# Side-chain edits to a minibinder for a molybdate transport regulator

The target is the molybdate transport system regulatory protein from Pseudomonadota, possibly a single domain of it.

Target sequence: MYRLDLKIRLHNGSDIAIGPGKAELLAAIAEHGSISAAARALGMSYRRAWLLVETMNRSFKQPLVSTLAGGKHGGGTQLTATGEQVLQRYRGICAAAQVAVQSGCDELAELMAELVPLDQADR

Starting binder sequence: MKIYMRVVLLIQGQEFTRDVVVEVRAQIGDLLVAWAEIPVEYEGRIYTIVVDAELWQDENDPDEYELIPYGYDVDDDENDFKVSVKSYEVLKVE

A model of the two together, with the target as the first chain:
């Protein structure tokens, strides 16, 4: 009936160390094996993706993303062990938060107006 | 190299047309990268919008490039402020 958008951001000083956008970029890099392929999958420029990776790498005690030697157009990019831990733990944090708020959201939703799409109004 | 472009930006769903000059400042393999930062006022606040232009060399013609533009708020690390390039026109290349 309702949809919950839950956005969790961990700040380190003035920077967002990890949040939904950066986690999505980490996941895309892990899936596609290069920054350029991840950027294309996410609809962002290669330059923007590279700048975000640079920010993530300075936001943690160890880099989250590394490059392998050689390769053309992002060949050899992968998550470090720390990067995999950050992504996995971030996903765990979001999952736990979702569970924790579900009943409260369900109760609030009982007070929300019901919107019935016109093409489905008679069902 | 300088590329004079007229871009139509979508910023939170609203259209803004701007003439921008992007200058090739980097090369990553066969990709030439140009960008500019421009001010755009939206809902009473001035944002710094980055317009990135990627020039990809044509596989069959080394003298031809495909230009792919992007737009984003320079301060938006989490893609919360929706910016895109709806359309563009190259006016001049120097």
């Amino acid at each position: 009936m309702y949809r919950l958008d839950l956005k969790i951001r961990l700040h380190n000083g003035s920077d967002i160390a990890i949040g939904p956008g950066k986690a999505e970029l980490l996941a895309a890099i892990a899936e596609h094996g290069s920054i350029s392929a991840a950027a294309r999958a996410l609809g962002m420029s290669y330059r923007r993706a590279w700048l975000l990776v640079e920010t993530m790498n300075r936001s943690f005690k160890q880099p989250l993303v590394s490059t392998l030697a050689g390769g053309k157009h992002g060949g050899g990019t992968q998550l470090t062990a720390t990067g995999e831990q950050v992504l996995q733990r971030y996903r765990g944090i979001c999952a736990a938060a979702q569970v924790a708020v579900q009943s409260g959201c369900d109760e609030l939703a009982e007070l929300m107006a019901e919107l019935v799409p016109l093409d489905q109004a008679d069902r | 190299m300088k590329i004079y472009m007229r871009v139509v930006l979508l910023i939170q769903g609203q259209e803004f047309t701007r003439d921008v000059v992007v200058e090739v400042r980097a090369q990553i393999g066969d990709l030439l990268v140009a960008w500019a930062e421009i001010p755009v006022e939206y809902e009473g606040r001035i944002y710094t919008i980055v317009v990135d232009a990627e020039l990809w060399q044509d596989e069959n013609d080394p003298d031809e490039y495909e230009l792919i533009p992007y737009g984003y708020d320079v301060d938006d690390d989490e893609n919360d402020f929706k910016v895109s390039v709806k359309s563009y026109e190259v006016l001049k290349v120097e």

All structures and outcomes are computed rather than measured, with each effect drawn from a comparison of predicted interfaces.

## Round 1: E78→V

Predicted affinity after E78→V is sharply reduced. This loop glutamate lies against target R9, I16, G19 and G21 and hydrogen-bonds to the backbone of G21 and K22. Valine cannot make those bonds, which may be why the variant has no reliable placement.

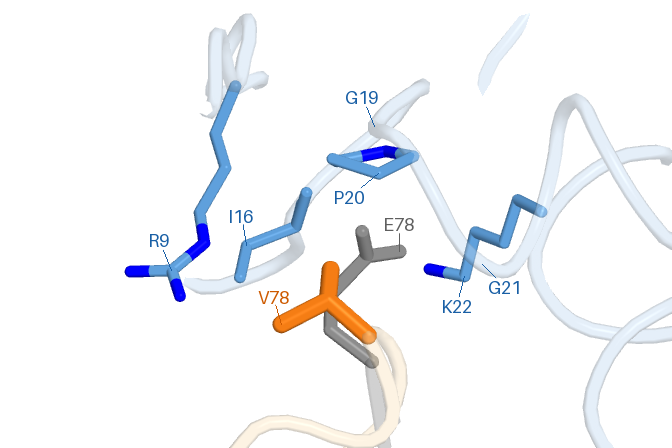
E78→V near target R9, I16, G21 and K22, with the old side chain gray, the new one orange and target residues blue. Each close-up shows one of several predicted models, with close polar atoms joined by dashes; the text counts only contacts that most of the models share.

## Round 2: Y72→W

The Y72→W variant is computed to be very detrimental. On strand 5, the binder's tyrosine hydrogen-bonds to target R47 and rests against R48. Tryptophan leaves the docking uncertain, perhaps because it lacks the hydroxyl and needs more room.

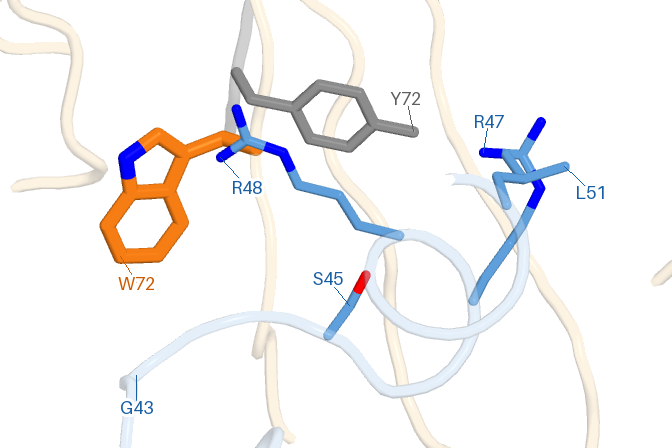
Y72→W overlaid on the earlier pose, beside target R47 and R48.

## Round 3: E54→L

If E54→L is introduced, binding is expected to suffer severely. From strand 4, E54 touches target S45 and hydrogen-bonds to the backbone of Y46. Leucine has no side-chain oxygen to accept that bond, and no dependable complex emerges.

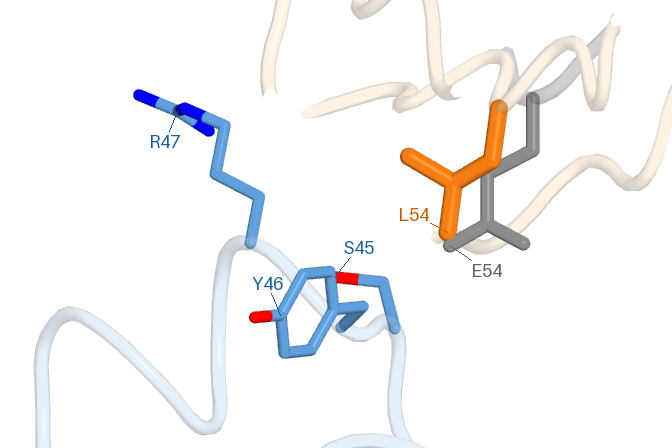
E54→L beside target S45, Y46 and R47.

## Round 4: Y70→T

The Y70→T variant's predicted affinity sinks far below the working design's. The strand 5 tyrosine covers target loop residues G43, M44 and S45. Threonine is probably too small to span this stretch, and the binder's position becomes uncertain.

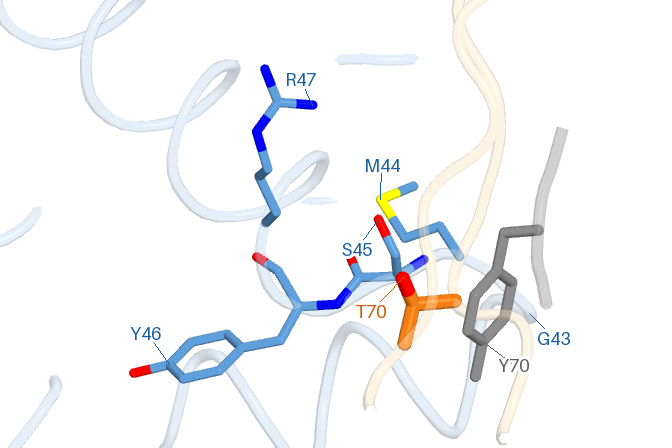
Y70→T overlaid on the earlier pose, beside target G43, M44 and S45.

## Round 5: N79→D

Modelled affinity after N79→D is essentially unchanged. Either loop residue only grazes target R48, so the added charge seems to have little to act on. Elsewhere, binder D52 gains contact with target R47, while binder D30 loses its salt bridge to target K72. The edit is not kept.

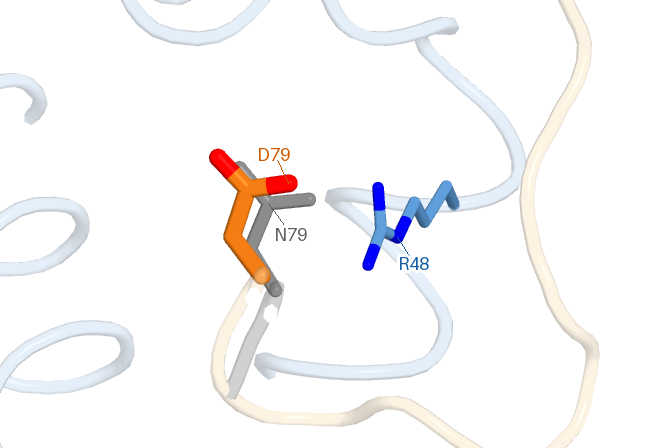
N79→D near target R48.

## Round 6: D80→E

The prediction for D80→E is that it matters little. The loop aspartate forms salt bridges with target K7 and R9, whereas glutamate keeps only the latter. Binder N79 gains a hydrogen bond to target R48, but binder D30 loses its bridge to target K72, and binder E78 its packing against target R9. These shifts may roughly cancel, and D80 stays.

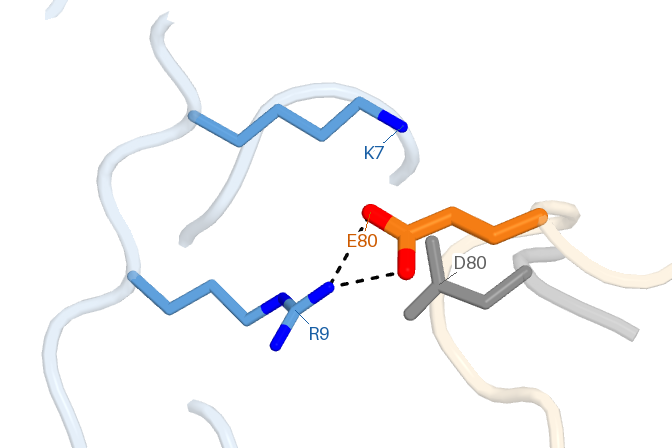
D80→E beside target K7 and R9.

## Round 7: Y70→R

If Y70→R is introduced, predicted binding is badly impaired. The ring covering target G43, M44 and S45 gives way to a flexible, charged chain, and no convincing arrangement results. Length alone apparently cannot replace an aromatic face.

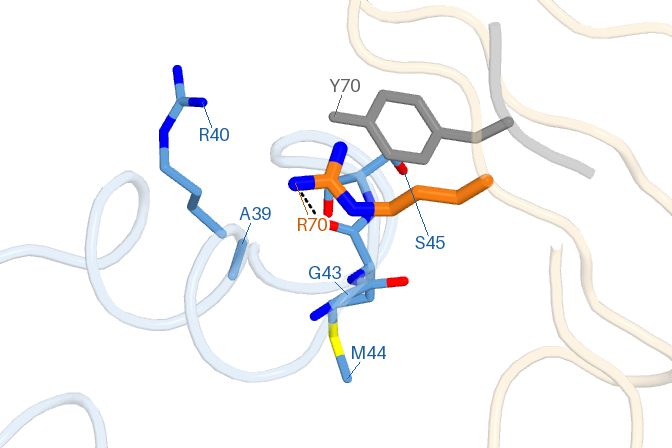
Y70→R near target R40, G43, M44 and S45.

## Round 8: E54→I

The E54→I variant's computed affinity falls below the working design's. Isoleucine still touches target S45, and binder D52 gains contact with target R47, but the hydrogen bond to the target's Y46 backbone disappears. Losing that bond plausibly hurts both isoleucine and leucine, though the contacts do not explain why leucine fares worse.

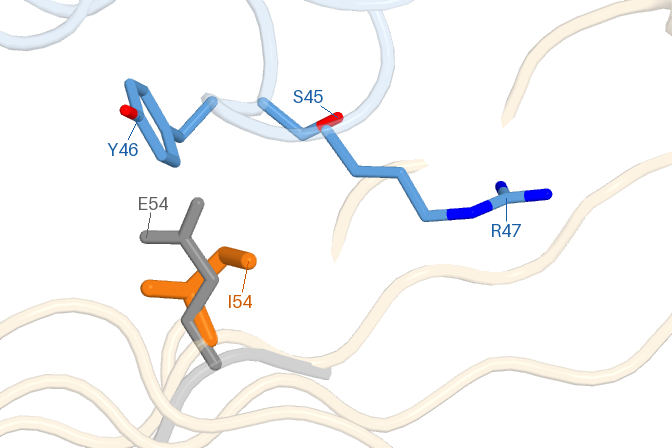
E54→I beside target S45, Y46 and R47.

## Round 9: D52→H

Expected affinity after D52→H is greatly reduced. On strand 4, D52 hydrogen-bonds to target S45 and pairs with the positive charge of R47. Histidine is bulkier and lacks the negative charge, and either difference could explain why the variant cannot be placed reliably.

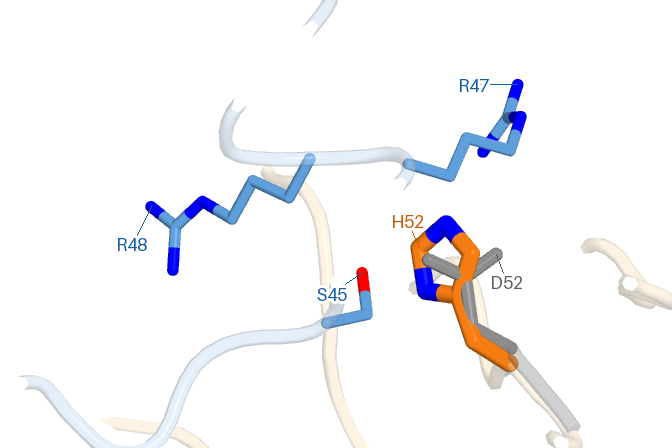
D52→H overlaid on the earlier pose, near target S45, R47 and R48.

## Round 10: D77→L

The D77→L variant is modelled as highly detrimental. This loop aspartate sits against target helix residues K22 and L52, forming a salt bridge with the lysine. Leucine might suit L52, but it cannot pair with a charge, and the binding mode is left unresolved.

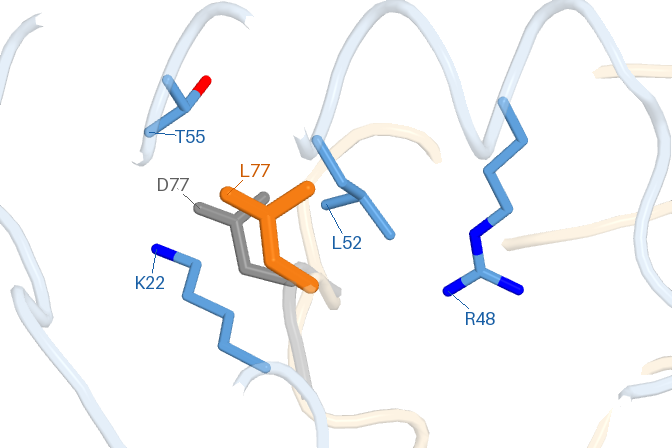
D77→L overlaid on the earlier pose, beside target K22 and L52.

## Round 11: D77→N

If D77→N is introduced, binding is predicted to weaken drastically, with no trustworthy docking. Asparagine keeps roughly the shape of aspartate but is neutral, which suggests that the salt bridge to target K22 matters.

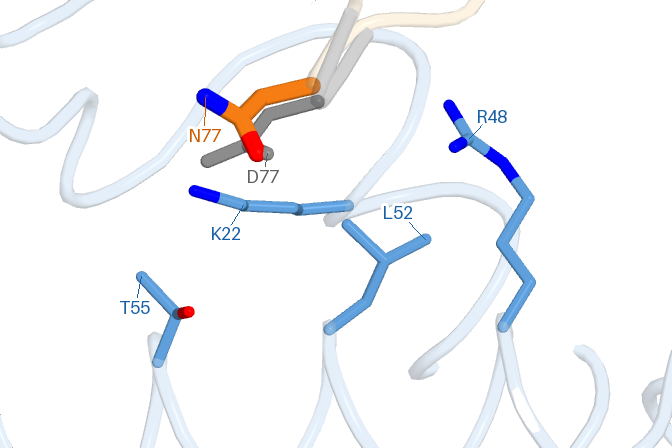
D77→N beside target K22 and L52.

## Round 12: D77→E

The D77→E variant's modelled affinity drops far below the working design's, and its placement is uncertain. Glutamate keeps the charge but adds a methylene group. The site beside target K22 and L52 therefore seems sensitive to geometry as well as charge.

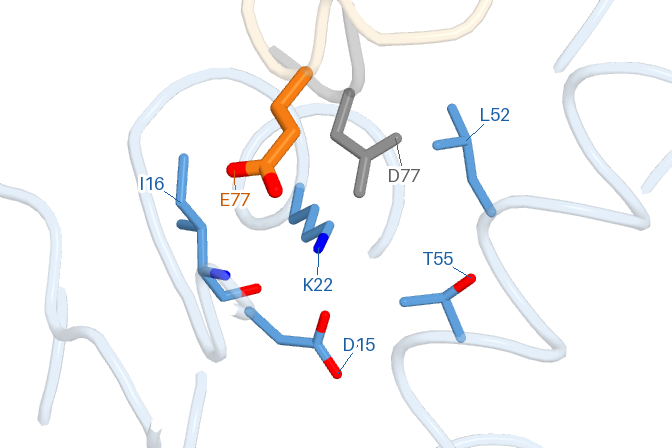
D77→E overlaid on the earlier pose, near target I16, K22 and L52.

## Round 13: D77→Y

Predicted affinity after D77→Y is reduced. Tyrosine retains contact with target K22 and L52 but gives up the salt bridge. Binder D30 also loses its bridge to target K72, and binder E78 its packing against target G21, while binder D52 gains contact with target R47. The ring's broad surface may partly compensate, making this loss milder than the others at position 77.

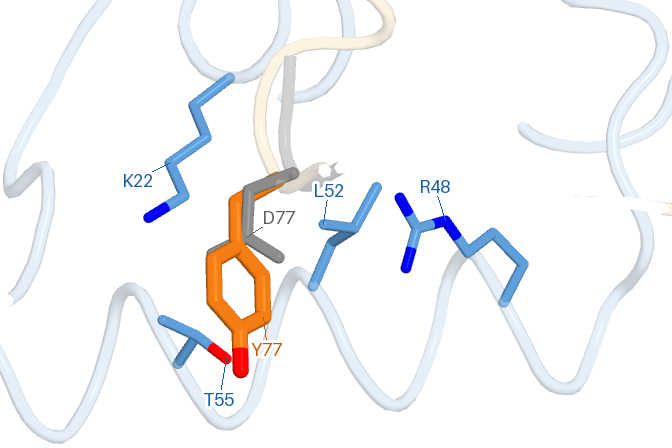
D77→Y beside target K22 and L52.

## Round 14: Y70→L

The computed verdict on Y70→L is strongly detrimental, with no well-defined complex. Leucine is hydrophobic but, like threonine and arginine, lacks an aromatic ring. Together, these variants suggest that the target loop from G43 to S45 favors tyrosine's flat face.

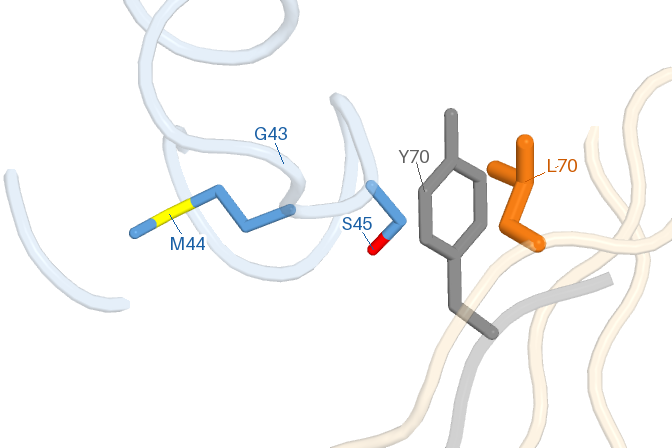
Y70→L overlaid on the earlier pose, beside target G43, M44 and S45.

## Round 15: V50→S

If V50→S is introduced, binding is expected to improve. The strand 4 valine only brushes target R47, whereas serine hydrogen-bonds to it, and binder E37 gains a salt bridge to the same arginine. These polar partners apparently outweigh the loss of binder D30's bridge to target K72 and of the packing of binder L31 and V33 against target Y46 and R47, respectively. The working design, unchanged until now, takes on S50.

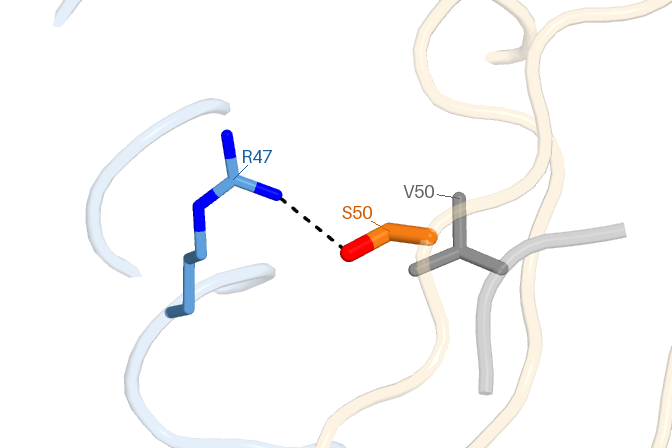
V50→S beside target R47.

## Round 16: Y72→Q

The Y72→Q variant's predicted affinity lies far below that of the new working design. Like tyrosine, glutamine rests against target R48, and it adds a hydrogen bond to target S45. Binder D52 gains a salt bridge to target R47 as binder E37 loses its own. Target R48 picks up a bridge to binder D77 and a hydrogen bond to the backbone of binder V74.

These contacts do not readily explain so large a drop. Since tryptophan also fares poorly, tyrosine's particular shape may matter, and Y72 stays.

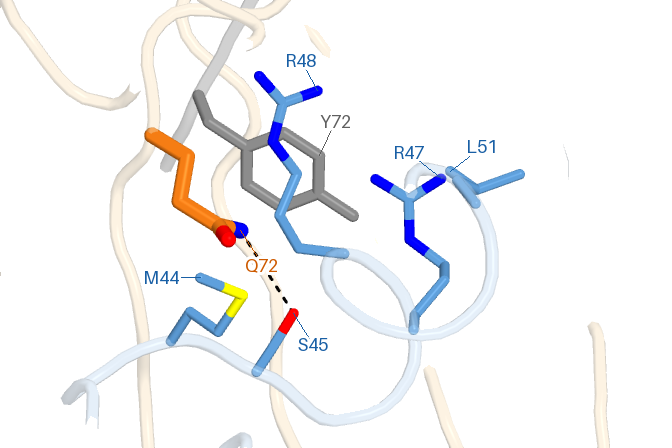
Y72→Q near target S45, R47 and R48.

## Round 17: E54→D

Computed affinity after E54→D is improved. Aspartate keeps the hydrogen bond to the target's Y46 backbone and adds contact with target S45, which E54 no longer makes in the working design. Binder L31 regains contact with target Y46, binder W56 meets target S36, and binder E66 forms a salt bridge with target R40. The shorter acid may let the sheet settle closer while preserving the bond that leucine and isoleucine cannot make. The edit is kept.

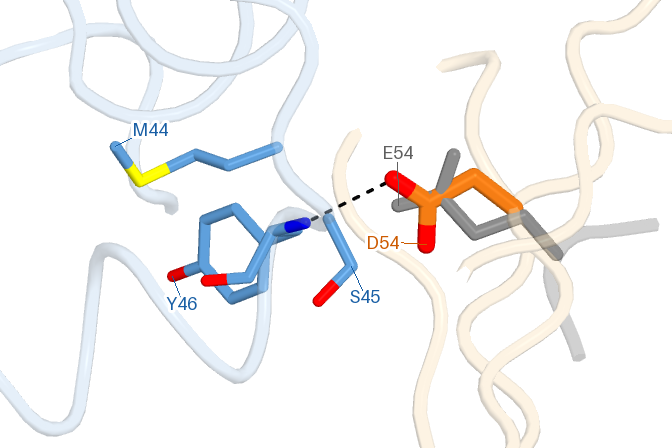
E54→D beside target M44, S45 and Y46.

## What this target wants from a binder

The best design of the series carries V50→S/E54→D and is predicted to bind far better than the start, with a confidently modelled interface.

Final binder sequence: MKIYMRVVLLIQGQEFTRDVVVEVRAQIGDLLVAWAEIPVEYEGRIYTISVDADLWQDENDPDEYELIPYGYDVDDDENDFKVSVKSYEVLKVE

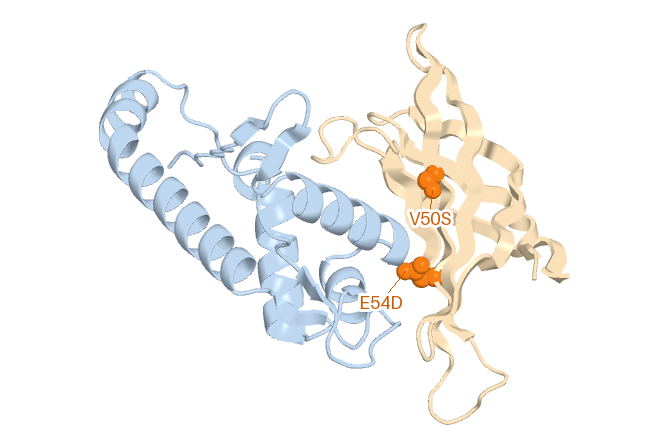
The final complex, with the target pale blue, the binder pale orange and the side chains that differ from the start as orange spheres.

The predictions favor short polar side chains on strand 4, facing target S45, Y46 and R47. Binder S50 hydrogen-bonds to the arginine, D52 to the serine and D54 to the tyrosine's backbone. On strand 5 they favor tyrosines, with Y70 covering target G43 to S45 and Y72 meeting target R47 and R48.

Around this center, acids match the target's basic residues. In the binder's loop, D77 pairs with target K22, and E78 and D80 with target R9. From the sheet, E37 and E66 reach target R47 and R40, although neither is tested by an edit of its own.

The binder tolerates N79→D and D80→E without predicted gain. The predictions argue against replacing either tyrosine, putting histidine at 52 or an aliphatic side chain at 54 or 78, and exchanging D77 even for its close relatives, asparagine and glutamate.